# Substitutions in an antibody Fv against a Rhodobacterales carrier domain

The target was a carrier domain-containing protein from Rhodobacterales.

Target sequence: MPENTVSDQAMRAFLRSSVARIAKRPVEEIDDETPIQDYGLTSLEVVILSGSLEDEFGLEIDPALVFEFRTIDLVCERLAGDRG

Starting Fv, numbered sequentially along each chain: VH: EVQLVQSGAEVKKPGESLNISCKASGYIRTRLYIAWVRQLPGKGLEWMGIITVNSSDTRYSPSFQGQVTISADKSISTAYLQWRSLKASDSAVYYCARFKRSYVRFDLWGRGTLVTVSS VL: QSVLTQPPSVSGAPGQRVTISCAGSSSNTGGIEFFYWYQQLPGTAPKLLIYGDDQRPSGVPDRFSGSKSGTSASLAITGLQAEDEADYYCQSLKVSSSITSVFGTGTKVTVL

Predicted starting complex, target first:
């Protein structure tokens, strides 16, 4: 499914860049398998991240999803399931 | 610039219905979350509930569940607070406020609507 | 059934520090809980001073600071000025798939 694959890569790229911006790190240091909070984001910043994702992609995002699934990879897998 | 514009002051009698409005003017690209807050004369702020204008999904404070109706018309970016039968104890200022999820705060407030219910 | 209790009033002389407590009950209804502080002048809408426990929006002087301890929050005002005479409200906000909130009982700050 090329459209779904491209949308998934766009979401991963957005999350990497957003985490990098919030954590004040080069985007090259952000990988999809490291827990997002290991980059030093506070709980507030994680909730901001989920809201930014909602704003960018028009999805309704429960911020608890980021805390529960913890990594960019797992969050994106969970949201791919919701996009169906 | 986005502003919240509330309908004008109301003077009503007990038993009358009322519908007051909160319109988000300006360009809105994201989901619109509007909360209603009551302030009784000389008293503090009270959370009444919040609506997602886009979906009409609504969450009420337990104290206000069944006491008022919060609704929305997404085509005009407007939220409503409605009473079927007003009581004198409903006399208050009613504020609306926009919640911005990417900022995790209420970043815009209306000026308030004064509702006076007297016999 | 959350309740946020604030002292009804606090006072201080110009230049002094005052603190306002916001005592929450141990109601754990889910979601991530953050505390907010608002200043309200008579006849006006509340103005946000502190969000996310301890963050200041742009334009709020750094003499306002917030903190959180467990289910309770505190606002400190240093260098108290006459214009700080106002009502102050804490708010707790729980963010999940939905948003729920409660306001504190309010504190009147008097500048002596």
């Amino acid at each position: 499914m090329p459209e779904n694959t491209v949308s998934d890569q766009a979401m991963r790229a957005f999350l990497r860049s957003s985490v990098a911006r919030i954590a004040k790190r080069p985007v090259e240091e952000i990988d999809d398998e490291t827990p997002i909070q290991d980059y030093g984001l506070t709980s507030l910043e994680v909730v901001i991240l989920s809201g930014s994702l909602e704003d960018e992609f028009g999805l309704e995002i429960d911020p608890a999803l980021v805390f529960e699934f913890r990594t960019i990879d797992l969050v994106c897998e969970r949201l791919a399931g919701d996009r169906g | 610039e986005v502003q919240l514009v509330q309908s004008g002051a109301e003077v009503k009698k007990p038993g009358e219905s009322l519908n007051i409005s909160c319109k988000a003017s300006g360009y809105i690209r994201t989901r619109l979350y509007i909360a209603w807050v009551r302030q009784l004369p000389g008293k503090g702020l009270e959370w009444m509930g919040i609506i997602t204008v886009n979906s009409s999904d609504t969450r009420y404070s337990p104290s206000f569940q069944g006491q008022v109706t919060i609704s929305a018309d997404k085509s005009i970016s407007t939220a409503y607070l409605q009473w079927r039968s007003l009581k004198a104890s409903d006399s208050a200022v009613y504020y609306c406020a926009r919640f911005k999820r990417s900022y995790v705060r209420f970043d815009l407030w209306g000026r308030g609507t004064l509702v006076t219910v007297s016999s | 059934q959350s309740v946020l209790t604030q002292p009804p009033s606090v006072s201080g002389a110009p230049g002094q520090r005052v603190t306002i407590s916001c005592a929450g009950s141990s109601s754990n209804t889910g979601g991530i809980e953050f505390f907010y502080w608002y200043q309200q002048l008579p006849g006006t809408a509340p103005k946000l001073l502190i969000y996310g426990d301890d963050q200041r929006p742009s334009g709020v002087p750094d003499r306002f600071s917030g903190s959180k301890s467990g289910t309770s929050a505190s606002l400190a005002i240093t260098g108290l000025q006459a214009e700080d005479e106002a009502d102050y409200y804490c708010q707790s906000l729980k963010v999940s798939s939905s948003i729920t909130s409660v306001f504190g009982t309010g504190t009147k700050v008097t500048v002596l």

All structures and outcomes described here were predicted by computation, and none was measured experimentally.

## Heavy-chain Arg31Leu and light-chain Ser96Gln

In simulations of the complex, this candidate was predicted to bind more favorably than the starting design, and it became the running best. In CDR-H1, Leu31 gave up the arginine's hydrogen bond to the backbone of target Gly58 but still lay against Glu54 and Glu60. Heavy-chain Arg101 also gained packing against target Glu54. In CDR-L3, Gln96 only grazed target Asp62 and Pro63, as serine had. Because the substitutions came together, neither could be credited alone.

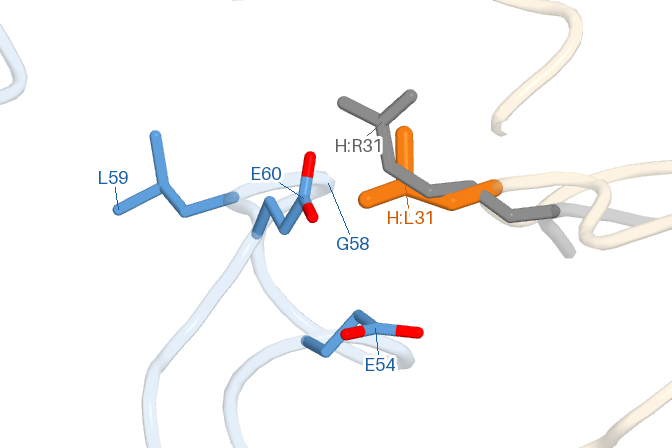
Heavy-chain Arg31Leu, with the old side chain in gray, the new one in orange, and target Glu54, Gly58, Leu59 and Glu60 in blue. Only one of the repeated predictions is pictured each time, with dashes for its possible hydrogen bonds; the text counts only contacts that most of the models share.

## Light-chain Gly52Asn

With Gly52Asn in CDR-L2, engagement with the target was expected to be severely impaired. Glycine had scarcely reached target Leu44. Asparagine pressed against it, but light-chain Gln55 lost its own contact with Leu44, and light-chain Phe34 lost target Ser43. The added side chain apparently displaced useful neighbors, and glycine was kept.

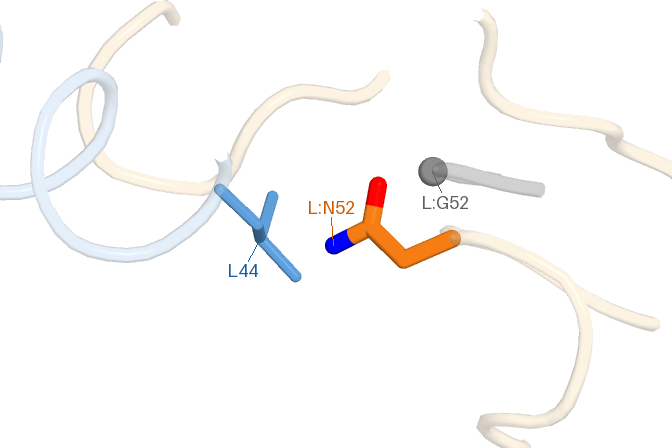
Light-chain Gly52Asn beside target Leu44.

## Light-chain Gly52Ser

The model suggested that Gly52Ser left predicted affinity lower than before, so glycine again stayed. Serine also rested on target Leu44, while light-chain Phe34 lost target Ser43 and heavy-chain Val104 lost target Ile48. The smaller side chain cost less than asparagine had, which was consistent with crowding against this target helix.

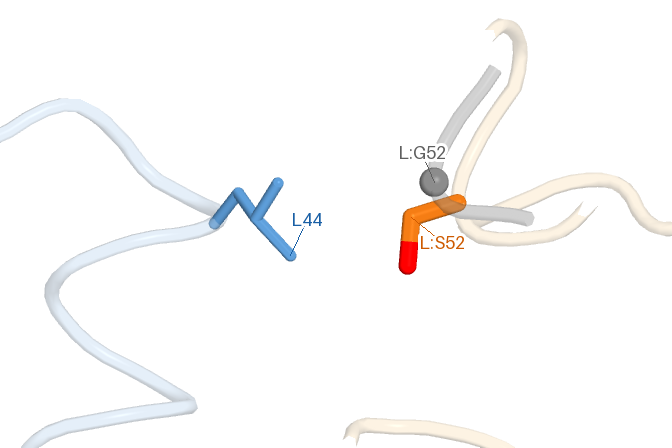
Light-chain Gly52Ser beside target Leu44.

## Light-chain Val95Thr

In simulations, the Val95Thr candidate was predicted to bind about as favorably as the running best, and it was not adopted. Both side chains at this CDR-L3 position only brushed target Val47 and Pro63, and light-chain Ile32 lost its contact with Val47 at no evident cost. Threonine's similar branched shape probably made it an adequate replacement.

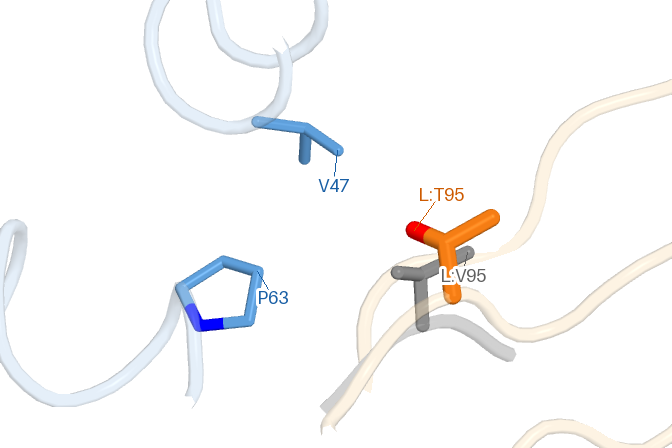
Light-chain Val95Thr with target Val47 and Pro63.

## Heavy-chain Leu31Trp

Taking on Leu31Trp was predicted to impair engagement, and leucine was retained. The large indole ring kept contact with target Glu54 and Glu60 and extended to Gly58 and Leu59, but heavy-chain Arg101 no longer packed against Glu54. A wider footprint at one position seemingly did not repay the disturbance next to it.

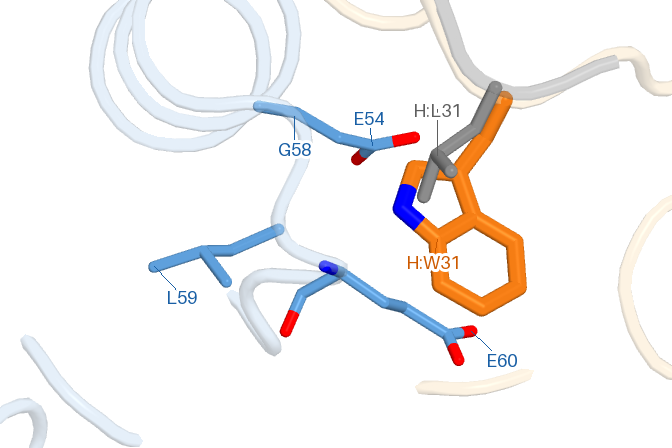
Heavy-chain Leu31Trp with target Glu54, Gly58, Leu59 and Glu60.

## Light-chain Ser97Pro

Computed affinity stayed about where it was after Ser97Pro in CDR-L3, and the running best was unchanged. Serine had leaned on target Asp62, whereas proline made no lasting contact. Neighboring light-chain Gln96 settled against target Pro63, which may have offset the loss.

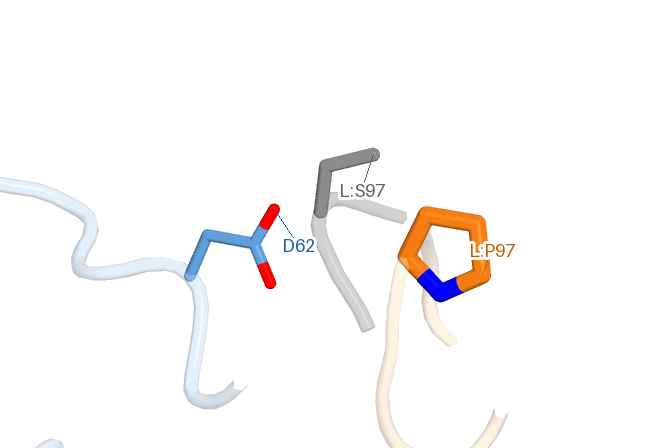
Light-chain Ser97Pro near target Asp62.

## Heavy-chain Thr52Asp

In the simulated complex, the Thr52Asp candidate was predicted to bind far less favorably than the running best, and it was set aside. This CDR-H2 threonine had made only glancing contact with target Glu60. Aspartate placed a negative charge close to that glutamate, so repulsion was the likely cause. A position that contributes little contact can still restrict which chemistry is tolerated.

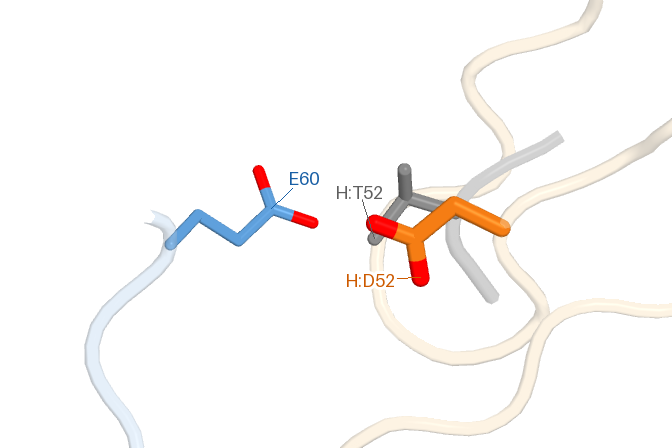
Heavy-chain Thr52Asp near target Glu60.

## Heavy-chain Leu31Glu

With Leu31Glu, engagement was expected to be greatly weakened, and leucine remained. Glutamate still lay against target Glu54, but leucine's packing with target Glu60 gave way to a close approach of like charges. Heavy-chain Arg101 also lost its packing against Glu54, as it had with tryptophan. The added repulsion plausibly explained the larger penalty here.

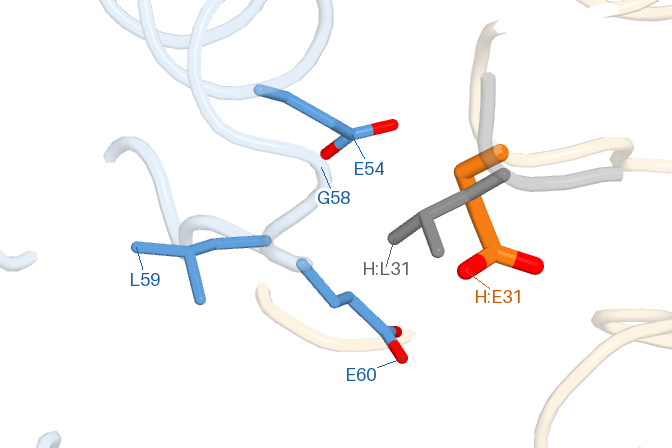
Heavy-chain Leu31Glu with target Glu54, Gly58, Leu59 and Glu60.

## Heavy-chain Asp57Asn

The model suggested that Asp57Asn in CDR-H2 left predicted affinity essentially unchanged, and it was not carried forward. Aspartate had held a negative charge near target Glu60, while neutral asparagine merely skimmed that residue. Removing an existing like charge thus brought no clear benefit, although introducing one at heavy-chain position 31 or 52 had been costly. The contacts did not explain this asymmetry.

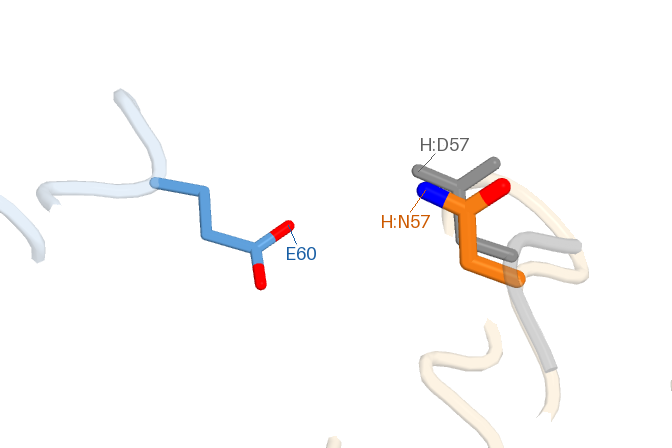
Heavy-chain Asp57Asn near target Glu60.

## Heavy-chain Thr30Gln

In simulations, the Thr30Gln candidate was predicted to bind about as well as the running best, which kept its threonine. Both residues at this CDR-H1 position rested against target Asp55, suggesting that either a short or a longer neutral polar side chain could supply the contact.

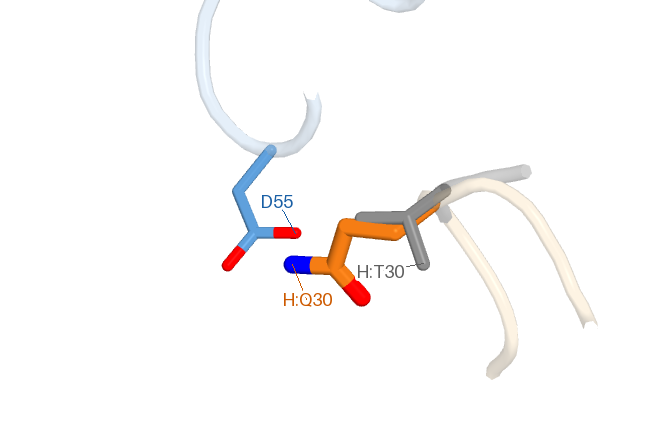
Heavy-chain Thr30Gln beside target Asp55.

## Heavy-chain Arg101Leu

Arg101Leu in CDR-H3 was predicted to enhance engagement, and this candidate became the running best. Arginine had packed against target Gly51 and Glu54 and formed a salt bridge with the latter. Leucine gave up Glu54, kept Gly51 and reached target Pro63.

The surroundings shifted too. Heavy-chain Ser55 gained a hydrogen bond to target Glu60, and light-chain Val95 closed onto target Pro63 and Ala64, while light-chain Ile32 and Ser97 lost their packing with target Val47 and Asp62, respectively. A salt bridge must repay the cost of stripping water from its charges, and here a nonpolar fit against glycine and proline, with the accompanying rearrangement, appeared to be worth more.

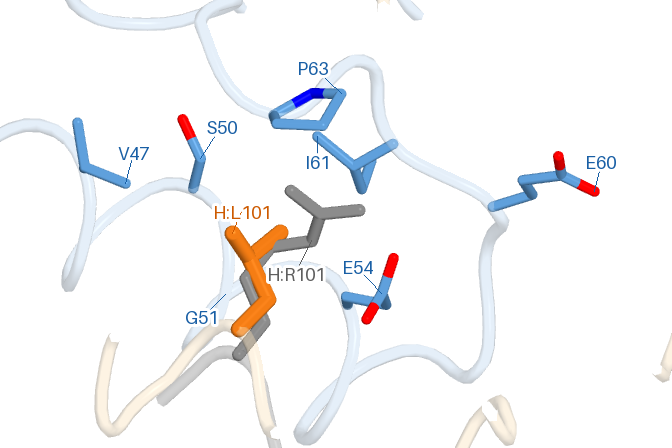
Heavy-chain Arg101Leu among target Val47, Ser50, Gly51, Glu54, Glu60, Ile61 and Pro63.

## Light-chain Ser97Arg

Modelled affinity remained about the same with Ser97Arg, so serine was kept. By this stage serine touched target Asp62 and Pro63 only lightly, and arginine did likewise. It formed no salt bridge with Asp62, suggesting that mere proximity to an opposite charge was not enough.

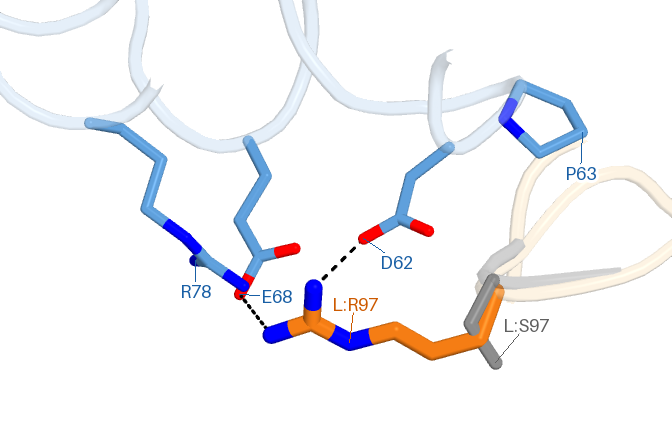
Light-chain Ser97Arg with target Asp62, Pro63, Glu68 and Arg78.

## Light-chain Gly52Ile and Gln96Trp

In simulations, the candidate with both substitutions was predicted to bind far less favorably than the running best, and neither change was kept. Ile52 pressed on target Leu44, which glycine had hardly touched. Trp96 lay against target Ala64 and Phe67 but lacked the backbone-to-backbone hydrogen bond that Gln96 had by then formed with Ala64. Meanwhile, heavy-chain Val104 lost its hold on target Leu44, Val47 and Ile48. The earlier results at light-chain position 52 made crowding by isoleucine a reasonable suspect, but tryptophan's share could not be separated.

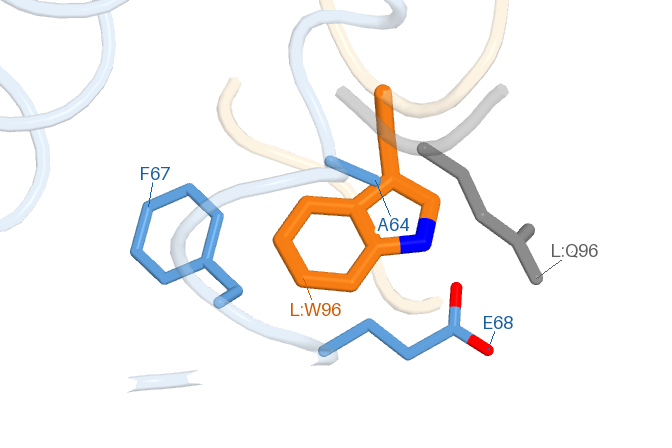
Light-chain Gln96Trp with target Ala64, Phe67 and Glu68.

## Heavy-chain Val104Leu

With Val104Leu in CDR-H3, engagement was expected to suffer, and valine stayed. Both side chains contacted the hydrophobic helical patch of target Leu44, Val47 and Ile48, so the contacts alone did not account for the difference. The shorter, beta-branched valine may have fitted with less strain.

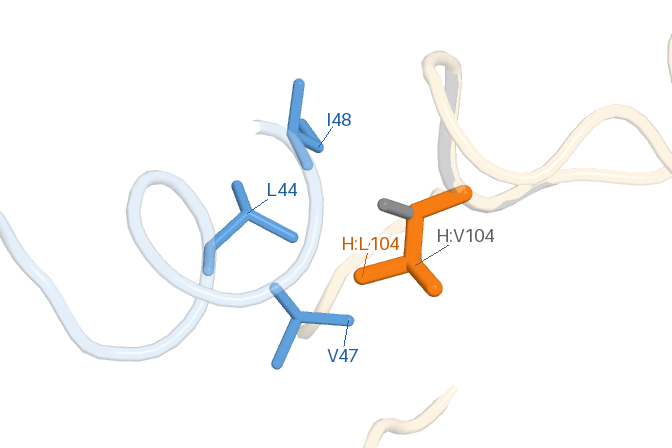
Heavy-chain Val104Leu with target Leu44, Val47 and Ile48.

## Light-chain Val95Ala

The model suggested that Val95Ala left predicted affinity about where it was, and valine was retained. Valine had packed against target Val47, Pro63 and Ala64, whereas alanine kept only Pro63. Light-chain Gln96 lost its backbone hydrogen bond with target Ala64, and light-chain Ile99 lost target Pro63. A new backbone hydrogen bond between light-chain Ser97 and target Asp62 perhaps compensated in part.

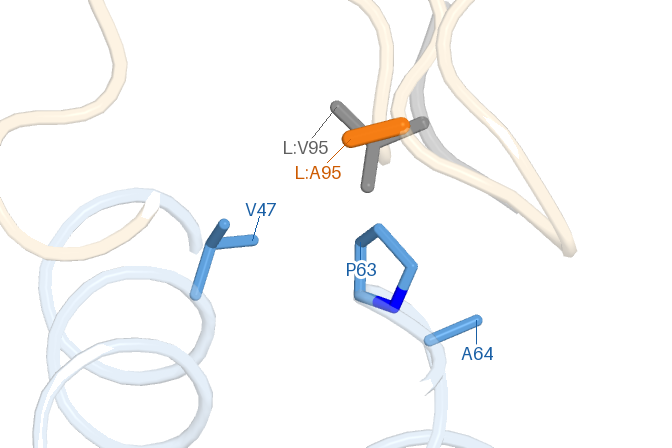
Light-chain Val95Ala with target Val47, Pro63 and Ala64.

## Heavy-chain Tyr33Arg

In the simulated complex, the Tyr33Arg candidate was predicted to bind more favorably than the running best, which it replaced. The CDR-H1 tyrosine had lain against target Glu54 and hydrogen-bonded to it. Arginine formed a salt bridge instead, probably helping because it gave Glu54 the positive partner it had lost with heavy-chain Arg101Leu while leaving that leucine in place.

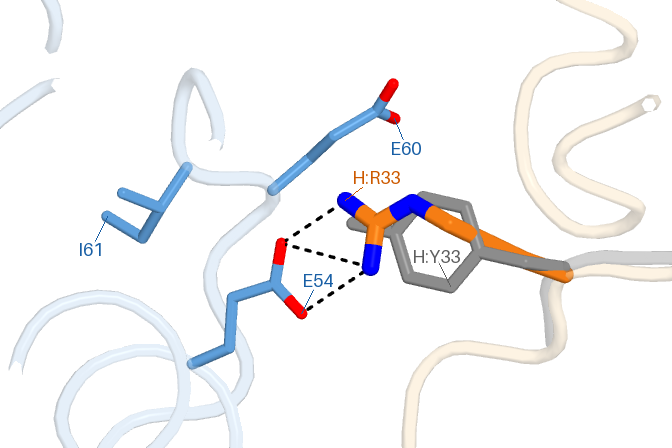
Heavy-chain Tyr33Arg with target Glu54, Glu60 and Ile61.

## The resulting design and what the predictions favor

The best design overall carried heavy-chain Arg31Leu, Tyr33Arg and Arg101Leu, together with light-chain Ser96Gln. It was predicted to bind far more favorably than the starting Fv, and its interface was modelled with confidence.

Final sequence: VH: EVQLVQSGAEVKKPGESLNISCKASGYIRTLLRIAWVRQLPGKGLEWMGIITVNSSDTRYSPSFQGQVTISADKSISTAYLQWRSLKASDSAVYYCARFKLSYVRFDLWGRGTLVTVSS VL: QSVLTQPPSVSGAPGQRVTISCAGSSSNTGGIEFFYWYQQLPGTAPKLLIYGDDQRPSGVPDRFSGSKSGTSASLAITGLQAEDEADYYCQSLKVQSSITSVFGTGTKVTVL

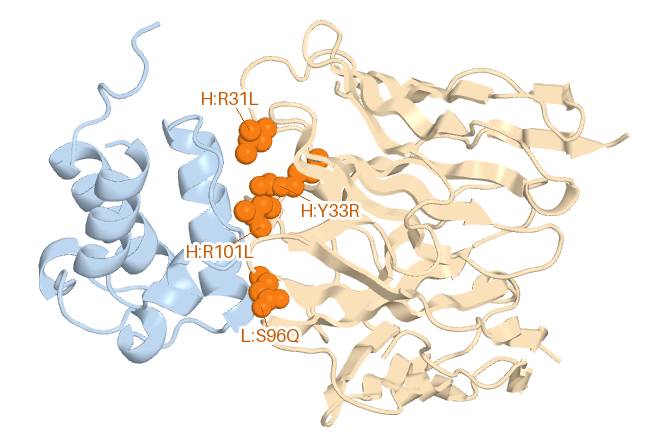
The whole final complex, with the target in pale blue, the binder in pale orange, and side chains that differ from the start as orange spheres.

Against the target's acidic residues, the predictions favor well-placed positive charges and hydrogen-bond donors. Heavy-chain Arg33 pairs with target Glu54, heavy-chain Lys100 and Ser102 with target Asp55, and heavy-chain Ser55 with target Glu60. At heavy-chain position 31, leucine is preferred to tryptophan or glutamate.

Elsewhere, they favor closely fitted hydrophobic side chains: heavy-chain Leu101 over target Ser50, Gly51 and Pro63, and heavy-chain Val104 over target Leu44, Val47 and Ile48. Light-chain Phe34 and the polar Gln55 adjoin target Leu44, and light-chain Ile32 covers target Phe67. Light-chain Val95, Ile99 and the Gln96 backbone meet the target loop at Pro63 and Ala64.

The predictions disfavor new acidic residues near target Glu60, extra bulk at heavy-chain positions 31 and 104, and every tested replacement of light-chain Gly52. They are largely indifferent to the substitutions tried at heavy-chain positions 30 and 57 and light-chain positions 95 and 97.